# Reshaping a nanobody interface against a DUF5680 protein

The target, a DUF5680 domain-containing protein from Yersiniaceae: MDNHQLAQFIVAAKKATYASQDDNFSQRPLLPGSKYLTFEKPPFFYCDTYFGMSNFAGQEVVYYQDIPIWSMCYRGGVISAENTHNIYVFLRKALMSVPLFAPFRGIPFLCEGELQYLNKYVGDIENFSGEEYINQNADLVYRLTYIGGLLS

The starting binder, a nanobody of 125 residues: QVQLVESGGGSVQAGGSLRLSCAASGYTGSLEALGWFRQAPGKEREGVAALLIESSITYYADSVKGRFTVSLDNAKNTVYLQMNSLKPEDTALYYCAAYIEVRSPGGRPTLRFYWGQGTQVTVSA

Computed backbone of the complex, before any changes:
């Protein structure tokens, strides 16, 4: 298993679960009050467990042959509640363009109408951290912080 | 007071080159990212290239990869878009846009987004 195979799997998993407009929720939450999304392409398995809606926190984990090998933690949400629906619609468009070279969040920079998305990060798939933002007409309306990397 | 000033647009035949410039001024914080966007008549504005300043990460739309290069001149606080092997479908109004951290006296730093005015690029067959 190498980092290219891992990145390919992560991109596939994110498009199938988090970045997609379809909800793939499990019937049984992994933790009380959480939502739980999975994607499997053996020997890889991906899960995402998170809490909250307009302000949320969670963790993604990738397993290889049942051993956890990669994880990303995140915390984020809207700054104000006024346009939450459109902000999350736009966020999903950015996340559907998750790049293979940085399979953490969305495309580095995207604009549509009055909404703008930035994904700013340091590091690589082995050890990274970053922040993503959405602005509406110059003003910040959404922010998320993330951190992750390989597990050993 | 934040200003983004584009220059370098013009007319060129297919196969030619142009270099666009975007100078950012009028802010007290930091330039976090700068992107180039374009809008052809009757079409939606699309992203072309971006530069994440701190990490020097660059991103390009598939339609321009290998032909366009984004770069930064820190001394002039100017980001360039070098456009080579231009095609008629590259004809558009090109905008720079920037994410800038703004620091207010007594306030929290915040991230704000700004557009330039645009510069026309016309590529004839």
């Amino acid at each position: 298993m190498d980092n290219h195979q891992l990145a390919q799997f992560i991109v596939a998993a994110k498009k199938a679960t988090y970045a997609s407009q379809d909800d793939n929720f499990s019937q049984r939450p992994l933790l009380p009050g959480s939502k739980y999304l999975t994607f499997e392409k053996p020997p890889f398995f991906y899960c995402d467990t998170y809490f909250g809606m307009s302000n949320f926190a969670g963790q993604e984990v990738v397993y290889y042959q049942d051993i956890p090998i990669w994880s990303m933690c995140y915390r984020g949400g809207v700054i104000s509640a006024e346009n939450t629906h459109n902000i999350y619609v736009f966020l999903r468009k950015a996340l559907m363009s998750v790049p293979l070279f940085a399979p953490f969040r969305g495309i580095p920079f995207l604009c549509e109408g009055e909404l703008q998305y930035l994904n700013k990060y340091v590091g690589d798939i082995e050890n990274f951290s970053g922040e993503e933002y959405i602005n509406q007409n110059a003003d910040l309306v959404y922010r998320l912080t993330y951190i992750g990397g390989l597990l050993s | 007071q934040v200003q983004l000033v584009e220059s370098g647009g013009g007319s060129v035949q297919a196969g030619g080159s142009l270099r666009l410039s975007c100078a950012a001024s009028g802010y007290t914080g930091s330039l976090e990212a700068l992107g180039w966007f374009r809008q052809a008549p009757g079409k939606e504005r699309e992203g072309v290239a971006a530069l994440l300043i701190e990490s020097s990460i660059t991103y390009y739309a598939d339609s321009v990869k290998g032909r366009f290069t984004v770069s930064l001149d820190n001394a002039k606080n100017t980001v360039y878009l070098q456009m080579n092997s231009l095609k008629p479908e590259d004809t558009a109004l090109y905008y720079c846009a920037a994410y800038i951290e703004v620091r207010s006296p007594g306030g929290r730093p915040t991230l704000r987004f700004y557009w330039g005015q645009g510069t026309q690029v016309t590529v004839s067959a």

The site lay mostly on target strands. It offered a hydrophobic patch (F109, L110, C111 and L118, beside loop residues I107 and P108), polar groups (Q116, Y133, N135) and charges (K120, E131, D139, R143). The starting nanobody met it with all three binding loops, CDR1 to CDR3, and with framework residues such as F37.

Every structure and outcome here was predicted by computer, and none was tested experimentally. Each variant was built on the best design so far, the incumbent, and compared with it. Residues are numbered sequentially along each chain, without an antibody numbering scheme.

## 1. A33→N, L34→A and Y59→V

Together, A33→N and L34→A in CDR1 and Y59→V in CDR2 were predicted to destabilize the complex greatly. Y59 had lain against target F101, I107 and P108, whereas valine reached only P108. N33 added target F109 to alanine's contact with L118, and position 34 lost a marginal touch on F109. Shrinking the tyrosine may have been costly, but no single replacement could be blamed. The starting design remained the incumbent.

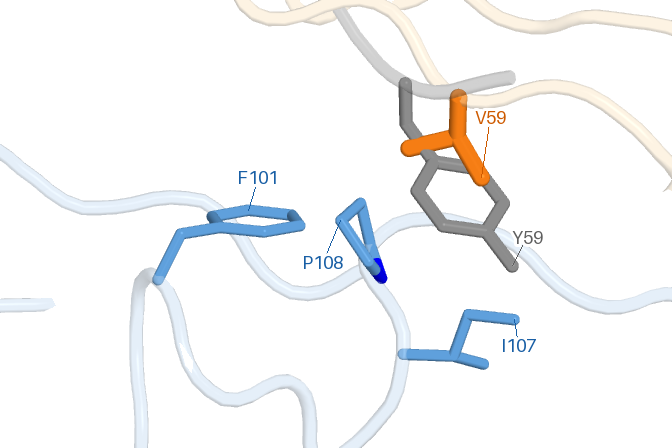
Y59→V beside target F101, I107 and P108, with the old side chain gray, the new one orange and target residues blue. Dashes in these pictures mark polar contacts in a single prediction; the text counts only contacts that most of the models share.

## 2. Y99→K

In CDR3, Y99→K was predicted to be strongly deleterious. The tyrosine had rested on target F109 and L118 and hydrogen-bonded to N135 and the backbone of Q116 and Y117. With lysine, the binder could not be placed reliably. A charge was probably a poor substitute for a ring in these partly hydrophobic surroundings.

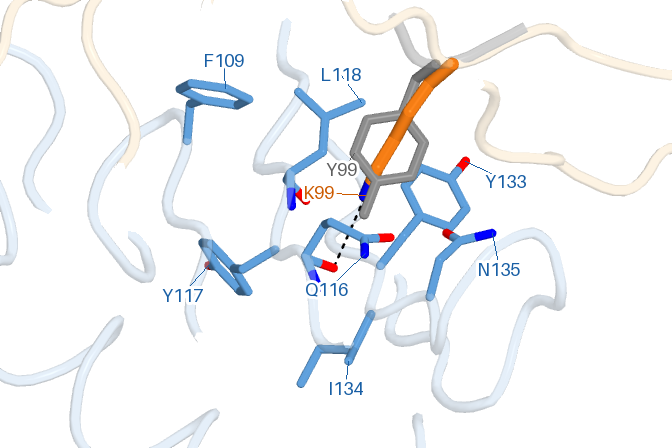
Y99→K with target F109, Q116, Y117, L118 and N135.

## 3. Y99→Q, L111→Y and F113→G

The CDR3 combination of Y99→Q, L111→Y and F113→G was also predicted to destabilize the complex severely. Besides the contacts of Y99, it put at risk the packing of L111 on target Y133 and of F113 on target F109, C111, Q116 and N135. No dependable binding arrangement emerged, so the individual effects stayed unknown.

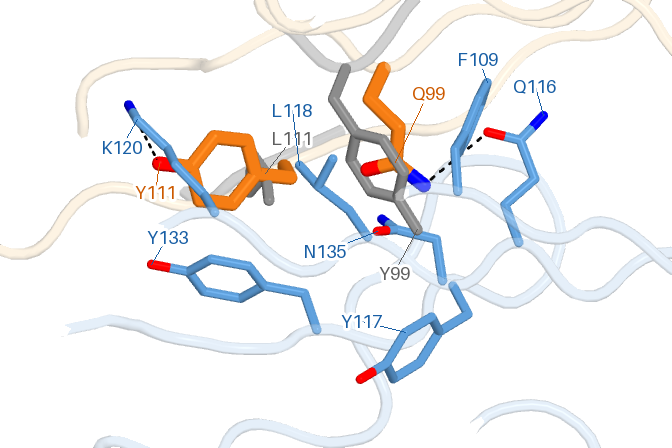
Y99→Q and L111→Y among target F109, Q116, L118, Y133 and N135.

## 4. F113→T

F113→T, alone in CDR3, was predicted to stabilize the complex and gave a new incumbent. Threonine gave up the ring's packing on target F109 and C111, but hydrogen-bonded to Q116 and N135 and kept the backbone bond to A138. A small hydroxyl side chain plausibly suited those target amides better.

The binder also shifted. Its E32, F37 and L52 gained packing on target K120, Q116 and P108, respectively, while its A33, I57 and Y59 drew away from target L118, Y121 and F101.

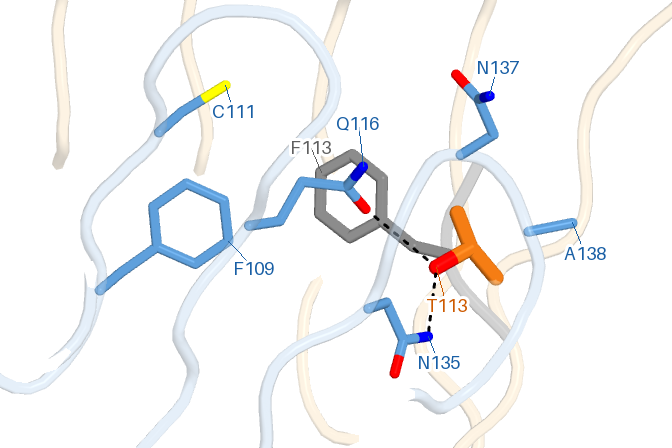
F113→T near target F109, C111, Q116, N135 and A138.

## 5. L111→F

The CDR3 replacement L111→F was predicted to be highly deleterious. Leucine had fitted against target L118 and Y133, with its backbone bonded to N135. The variant yielded no trustworthy complex. Phenylalanine is also hydrophobic, so its larger, rigid shape may have been the difficulty.

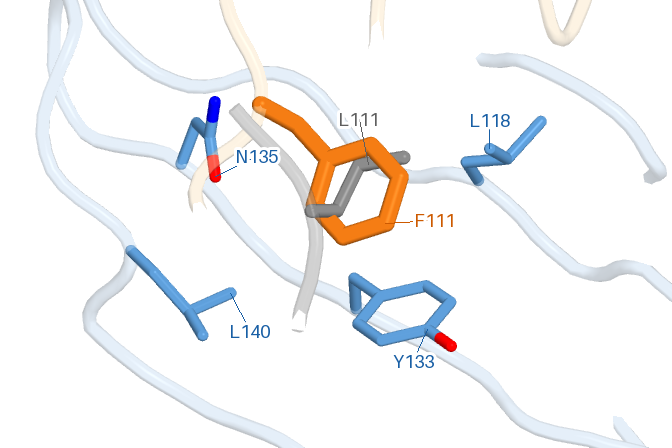
L111→F beside target L118, Y133 and N135.

## 6. Y59→R

A large destabilization was predicted for Y59→R in CDR2. Since the shift, the tyrosine had lain on target F109 and L110. Arginine left the binder's position uncertain, perhaps because a flexible, charged side chain matched that hydrophobic surface poorly.

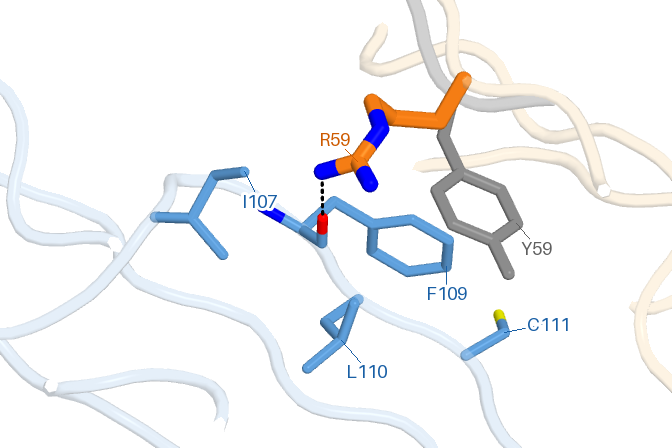
Y59→R by target I107, F109, L110 and C111.

## 7. A33→V

In CDR1, A33→V was predicted to be beneficial, and it was carried forward. Alanine had only grazed target L118, while valine packed against both L118 and F109. Its extra methyl groups probably filled a small hydrophobic gap. The gain came even though binder Y99 lost contact with target L118 and binder T113 lost its hydrogen bonds to target Q116 and A138.

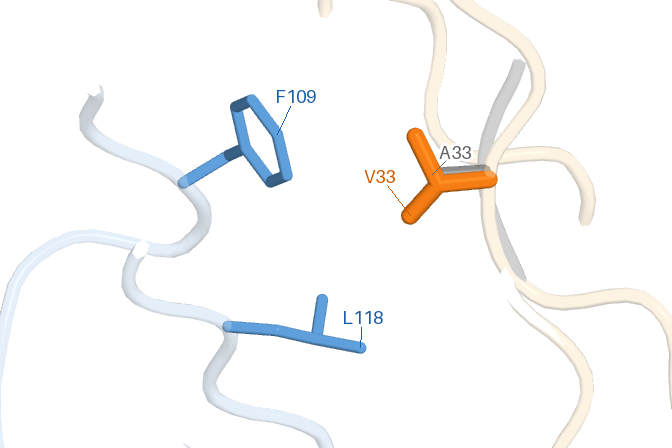
A33→V next to target F109 and L118.

## 8. Y59→F

Y59→F, which removed only a hydroxyl from CDR2, was predicted to destabilize the complex greatly. In the incumbent, Y59 covered target F109, L110 and C111 and hydrogen-bonded to the C111 backbone. Phenylalanine lost that bond and lay on I107 and F109 instead. Binder L52, Y99 and E101 also lost contacts. The hydroxyl may have anchored the ring, so hydrophobicity alone seemed insufficient here.

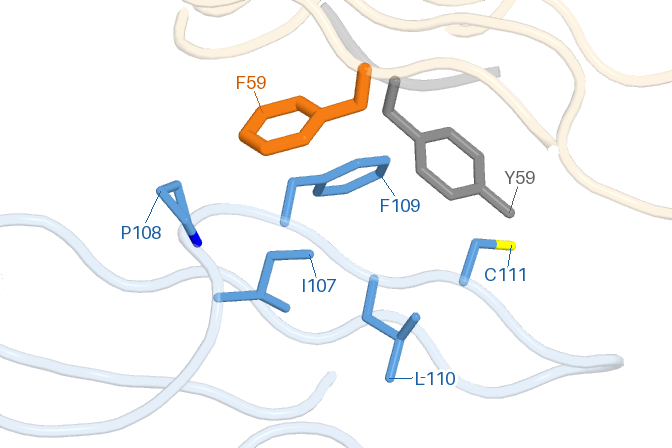
Y59→F with target I107, F109, L110 and C111.

## 9. T110→N

The prediction for T110→N in CDR3 was deleterious. Threonine had skimmed target Y133, L140 and R143, and asparagine skimmed only the last two. Elsewhere, binder T113 recovered its lost hydrogen bonds, but Y59 lost its bond to target C111, and E101 left target Y133 and approached the like-charged E131. These indirect changes may have mattered more than the local ones.

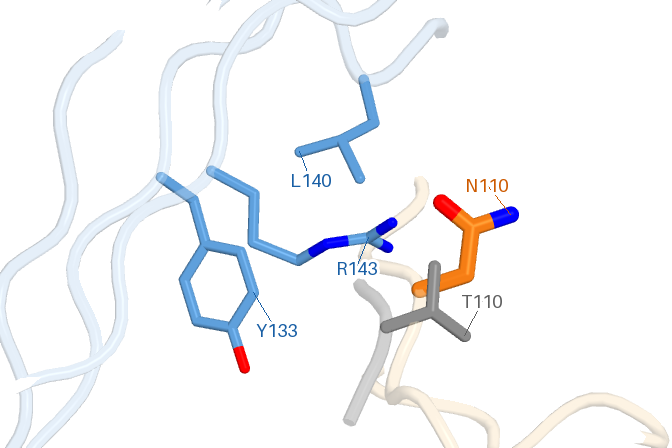
T110→N near target Y133, L140 and R143.

## 10. R108→I

R108→I, also in CDR3, was predicted to be strongly deleterious. Arginine had packed against target R143, despite their like charges, and hydrogen-bonded to T145. Isoleucine made only glancing contact with target L140 and R143, and binder F37, I57 and Y59 each lost some packing. Any relief from removing the charge was apparently outweighed, possibly because a side chain branched next to the backbone disturbed the loop.

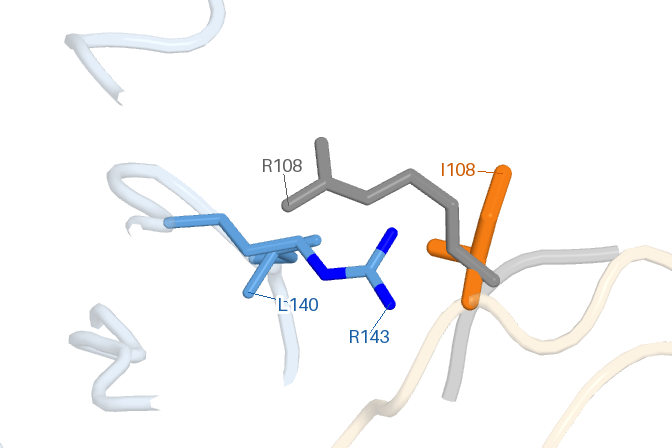
R108→I near target L140 and R143, with the old binder superimposed on the new pose.

## 11. V33→I

Enlarging the CDR1 residue again, with V33→I, was predicted to destabilize the complex severely. Valine had nestled against target F109 and L118, but isoleucine gave no reliable placement of the binder. The gap that admitted valine may have had no room for another carbon.

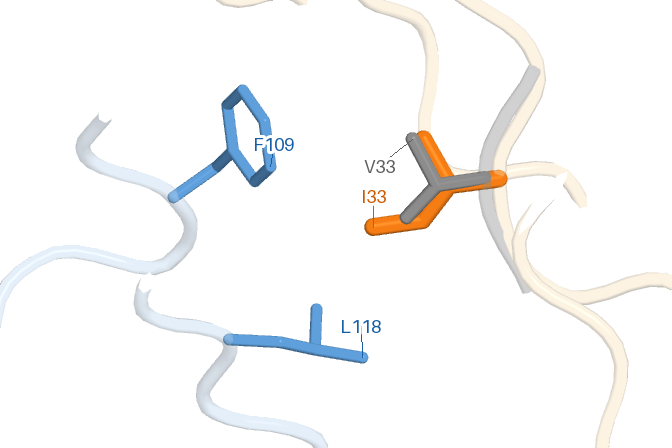
V33→I beside target F109 and L118.

## 12. L111→T

On its own, L111→T in CDR3 was predicted to be very deleterious. Leucine had packed on target L118 and Y133, and the modelled complex became unreliable without it. With the rest of this incumbent unchanged, the shorter, polar threonine may have been unable to make up for that packing.

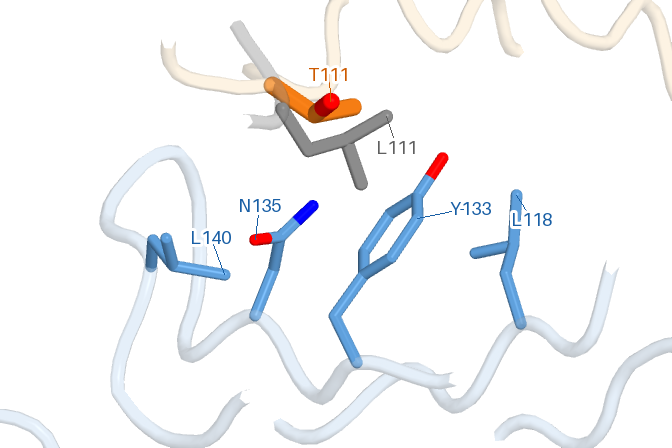
L111→T with target L118, Y133, N135 and L140.

## 13. T110→L

For T110→L in CDR3, the prediction was a large destabilization. Leucine packed on target L140, which threonine had only brushed. However, binder F37 lost target Q116, binder Y59 lost target L110 and its bond to C111, and binder E101 neared target E131. As with asparagine, the cost seemed to fall elsewhere in the interface.

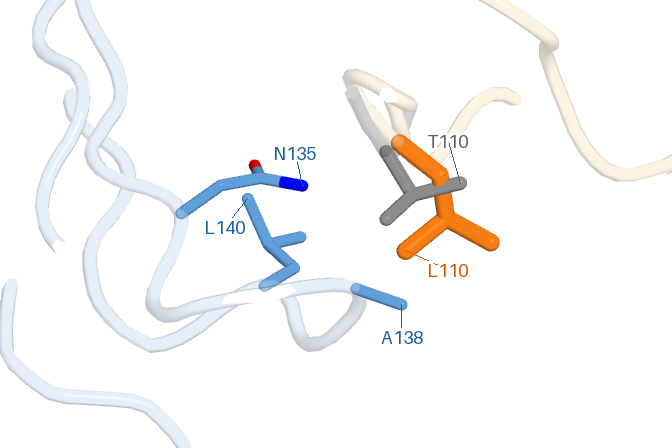
T110→L near target N135, A138 and L140, with the old binder superimposed on the new pose.

## 14. I57→F, Y99→I and L111→T

Combining I57→F in CDR2 with Y99→I and L111→T in CDR3 was predicted to stabilize the complex, and this variant became the incumbent. F57 spread across target I107, P108 and F109, where isoleucine had touched F101 and P108. I99 made only light contacts, giving up the tyrosine's packing on target F109 and its hydrogen bond to Q116. T111 left target L118 but kept Y133 and hydrogen-bonded to N135. Nearby, binder T110 gained packing on target L140, and binder R112 gained packing on target A138 and a salt bridge with D139.

L111→T had been deleterious alone, so its effect evidently depended on the accompanying replacements. A smaller residue 99 may have let CDR3 settle differently, but the credit belonged to the set.

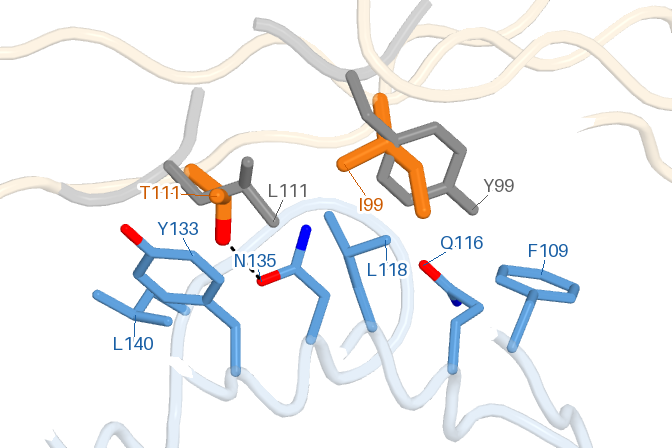
L111→T and Y99→I among target F109, Q116, L118, Y133 and N135.

## 15. R108→A

The CDR3 replacement R108→A was predicted to be neutral, and the incumbent was kept. Alanine still packed on target R143, without the like-charge pairing. Arginine therefore seemed dispensable in this design. The earlier loss with isoleucine may have reflected its shape or the different incumbent.

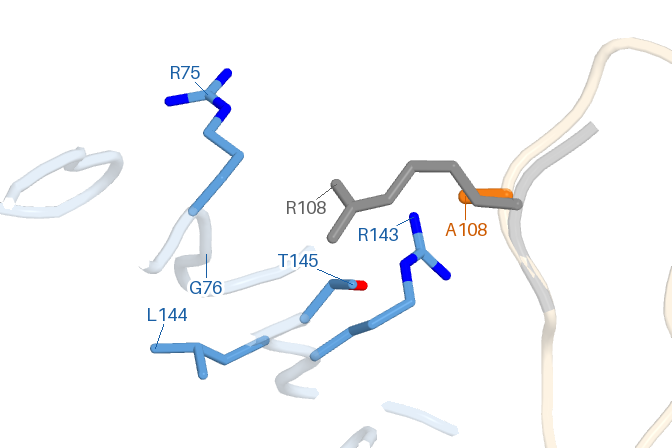
R108→A near target R75, R143 and T145.

## 16. I99→K, R103→L and R108→K

Made together in CDR3, I99→K, R103→L and R108→K were predicted to be strongly deleterious. K99 packed on target F109 and Q116 and hydrogen-bonded to Q116. L103 removed a like-charge pairing with target K120 but found no lasting contact. K108 kept the repulsion with target R143 without the packing. Binder E32 also lost target L118, and binder E101 lost its packing on target K120 and its bond to Y133. Lysine at 99 was again a suspect, though not isolated here.

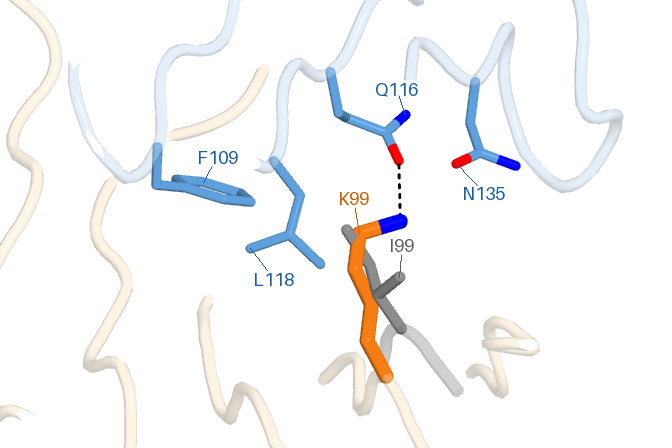
I99→K with target F109, Q116, L118 and N135.

## 17. T110→Y

T110→Y in CDR3 was predicted to be neutral and was not adopted. Threonine's packing on target L140 gave way to faint contacts with Y133, L140 and R143. The contacts did not explain why so large a residue was tolerated when asparagine and leucine had not been, although those were tried in an earlier incumbent.

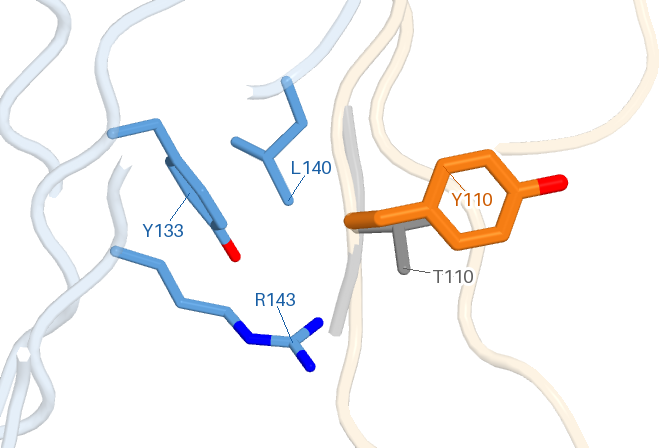
T110→Y beside target Y133, L140 and R143.

## What the predictions favor at this site

The best design was variant 14, carrying A33→V, I57→F, Y99→I, L111→T and F113→T. It had a confidently modelled interface and was predicted to form a much more stable complex than the starting nanobody.

Its sequence: QVQLVESGGGSVQAGGSLRLSCAASGYTGSLEVLGWFRQAPGKEREGVAALLIESSFTYYADSVKGRFTVSLDNAKNTVYLQMNSLKPEDTALYYCAAIIEVRSPGGRPTTRTYWGQGTQVTVSA

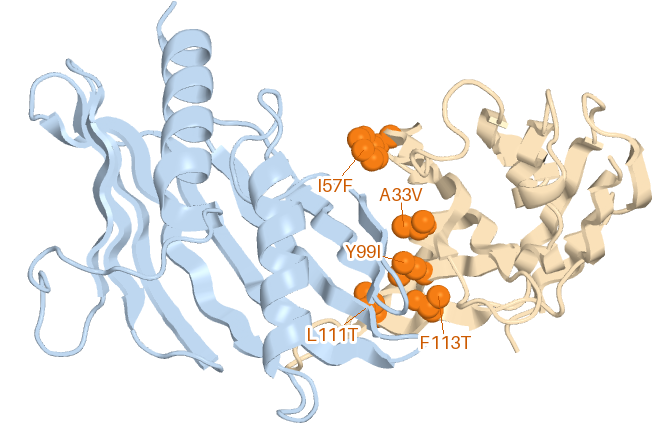
The whole final complex, with the target pale blue, the binder pale orange and side chains that differ from the start as orange spheres.

The predictions favored closely fitted hydrophobic cover around target F109, supplied by binder V33, A50, L52, F57 and Y59. Position 33 preferred valine to both alanine and isoleucine. Position 59 preferred tyrosine, whose ring packed while its hydroxyl could reach the target C111 backbone.

Near target Q116 and N135, they favored small hydrogen-bonding side chains: threonine at binder 113, and at 111 only in the company of F57 and I99. Salt bridges flanked these contacts, from binder E32 and E101 to target K120 and from binder R112 to target D139.

The predictions argued against arginine or phenylalanine at binder 59, lysine at 99, phenylalanine at 111 and isoleucine at 108, and no replacement at 110 improved on threonine. They also warned against judging a replacement by its own contacts alone, since a local gain could come with losses across the interface.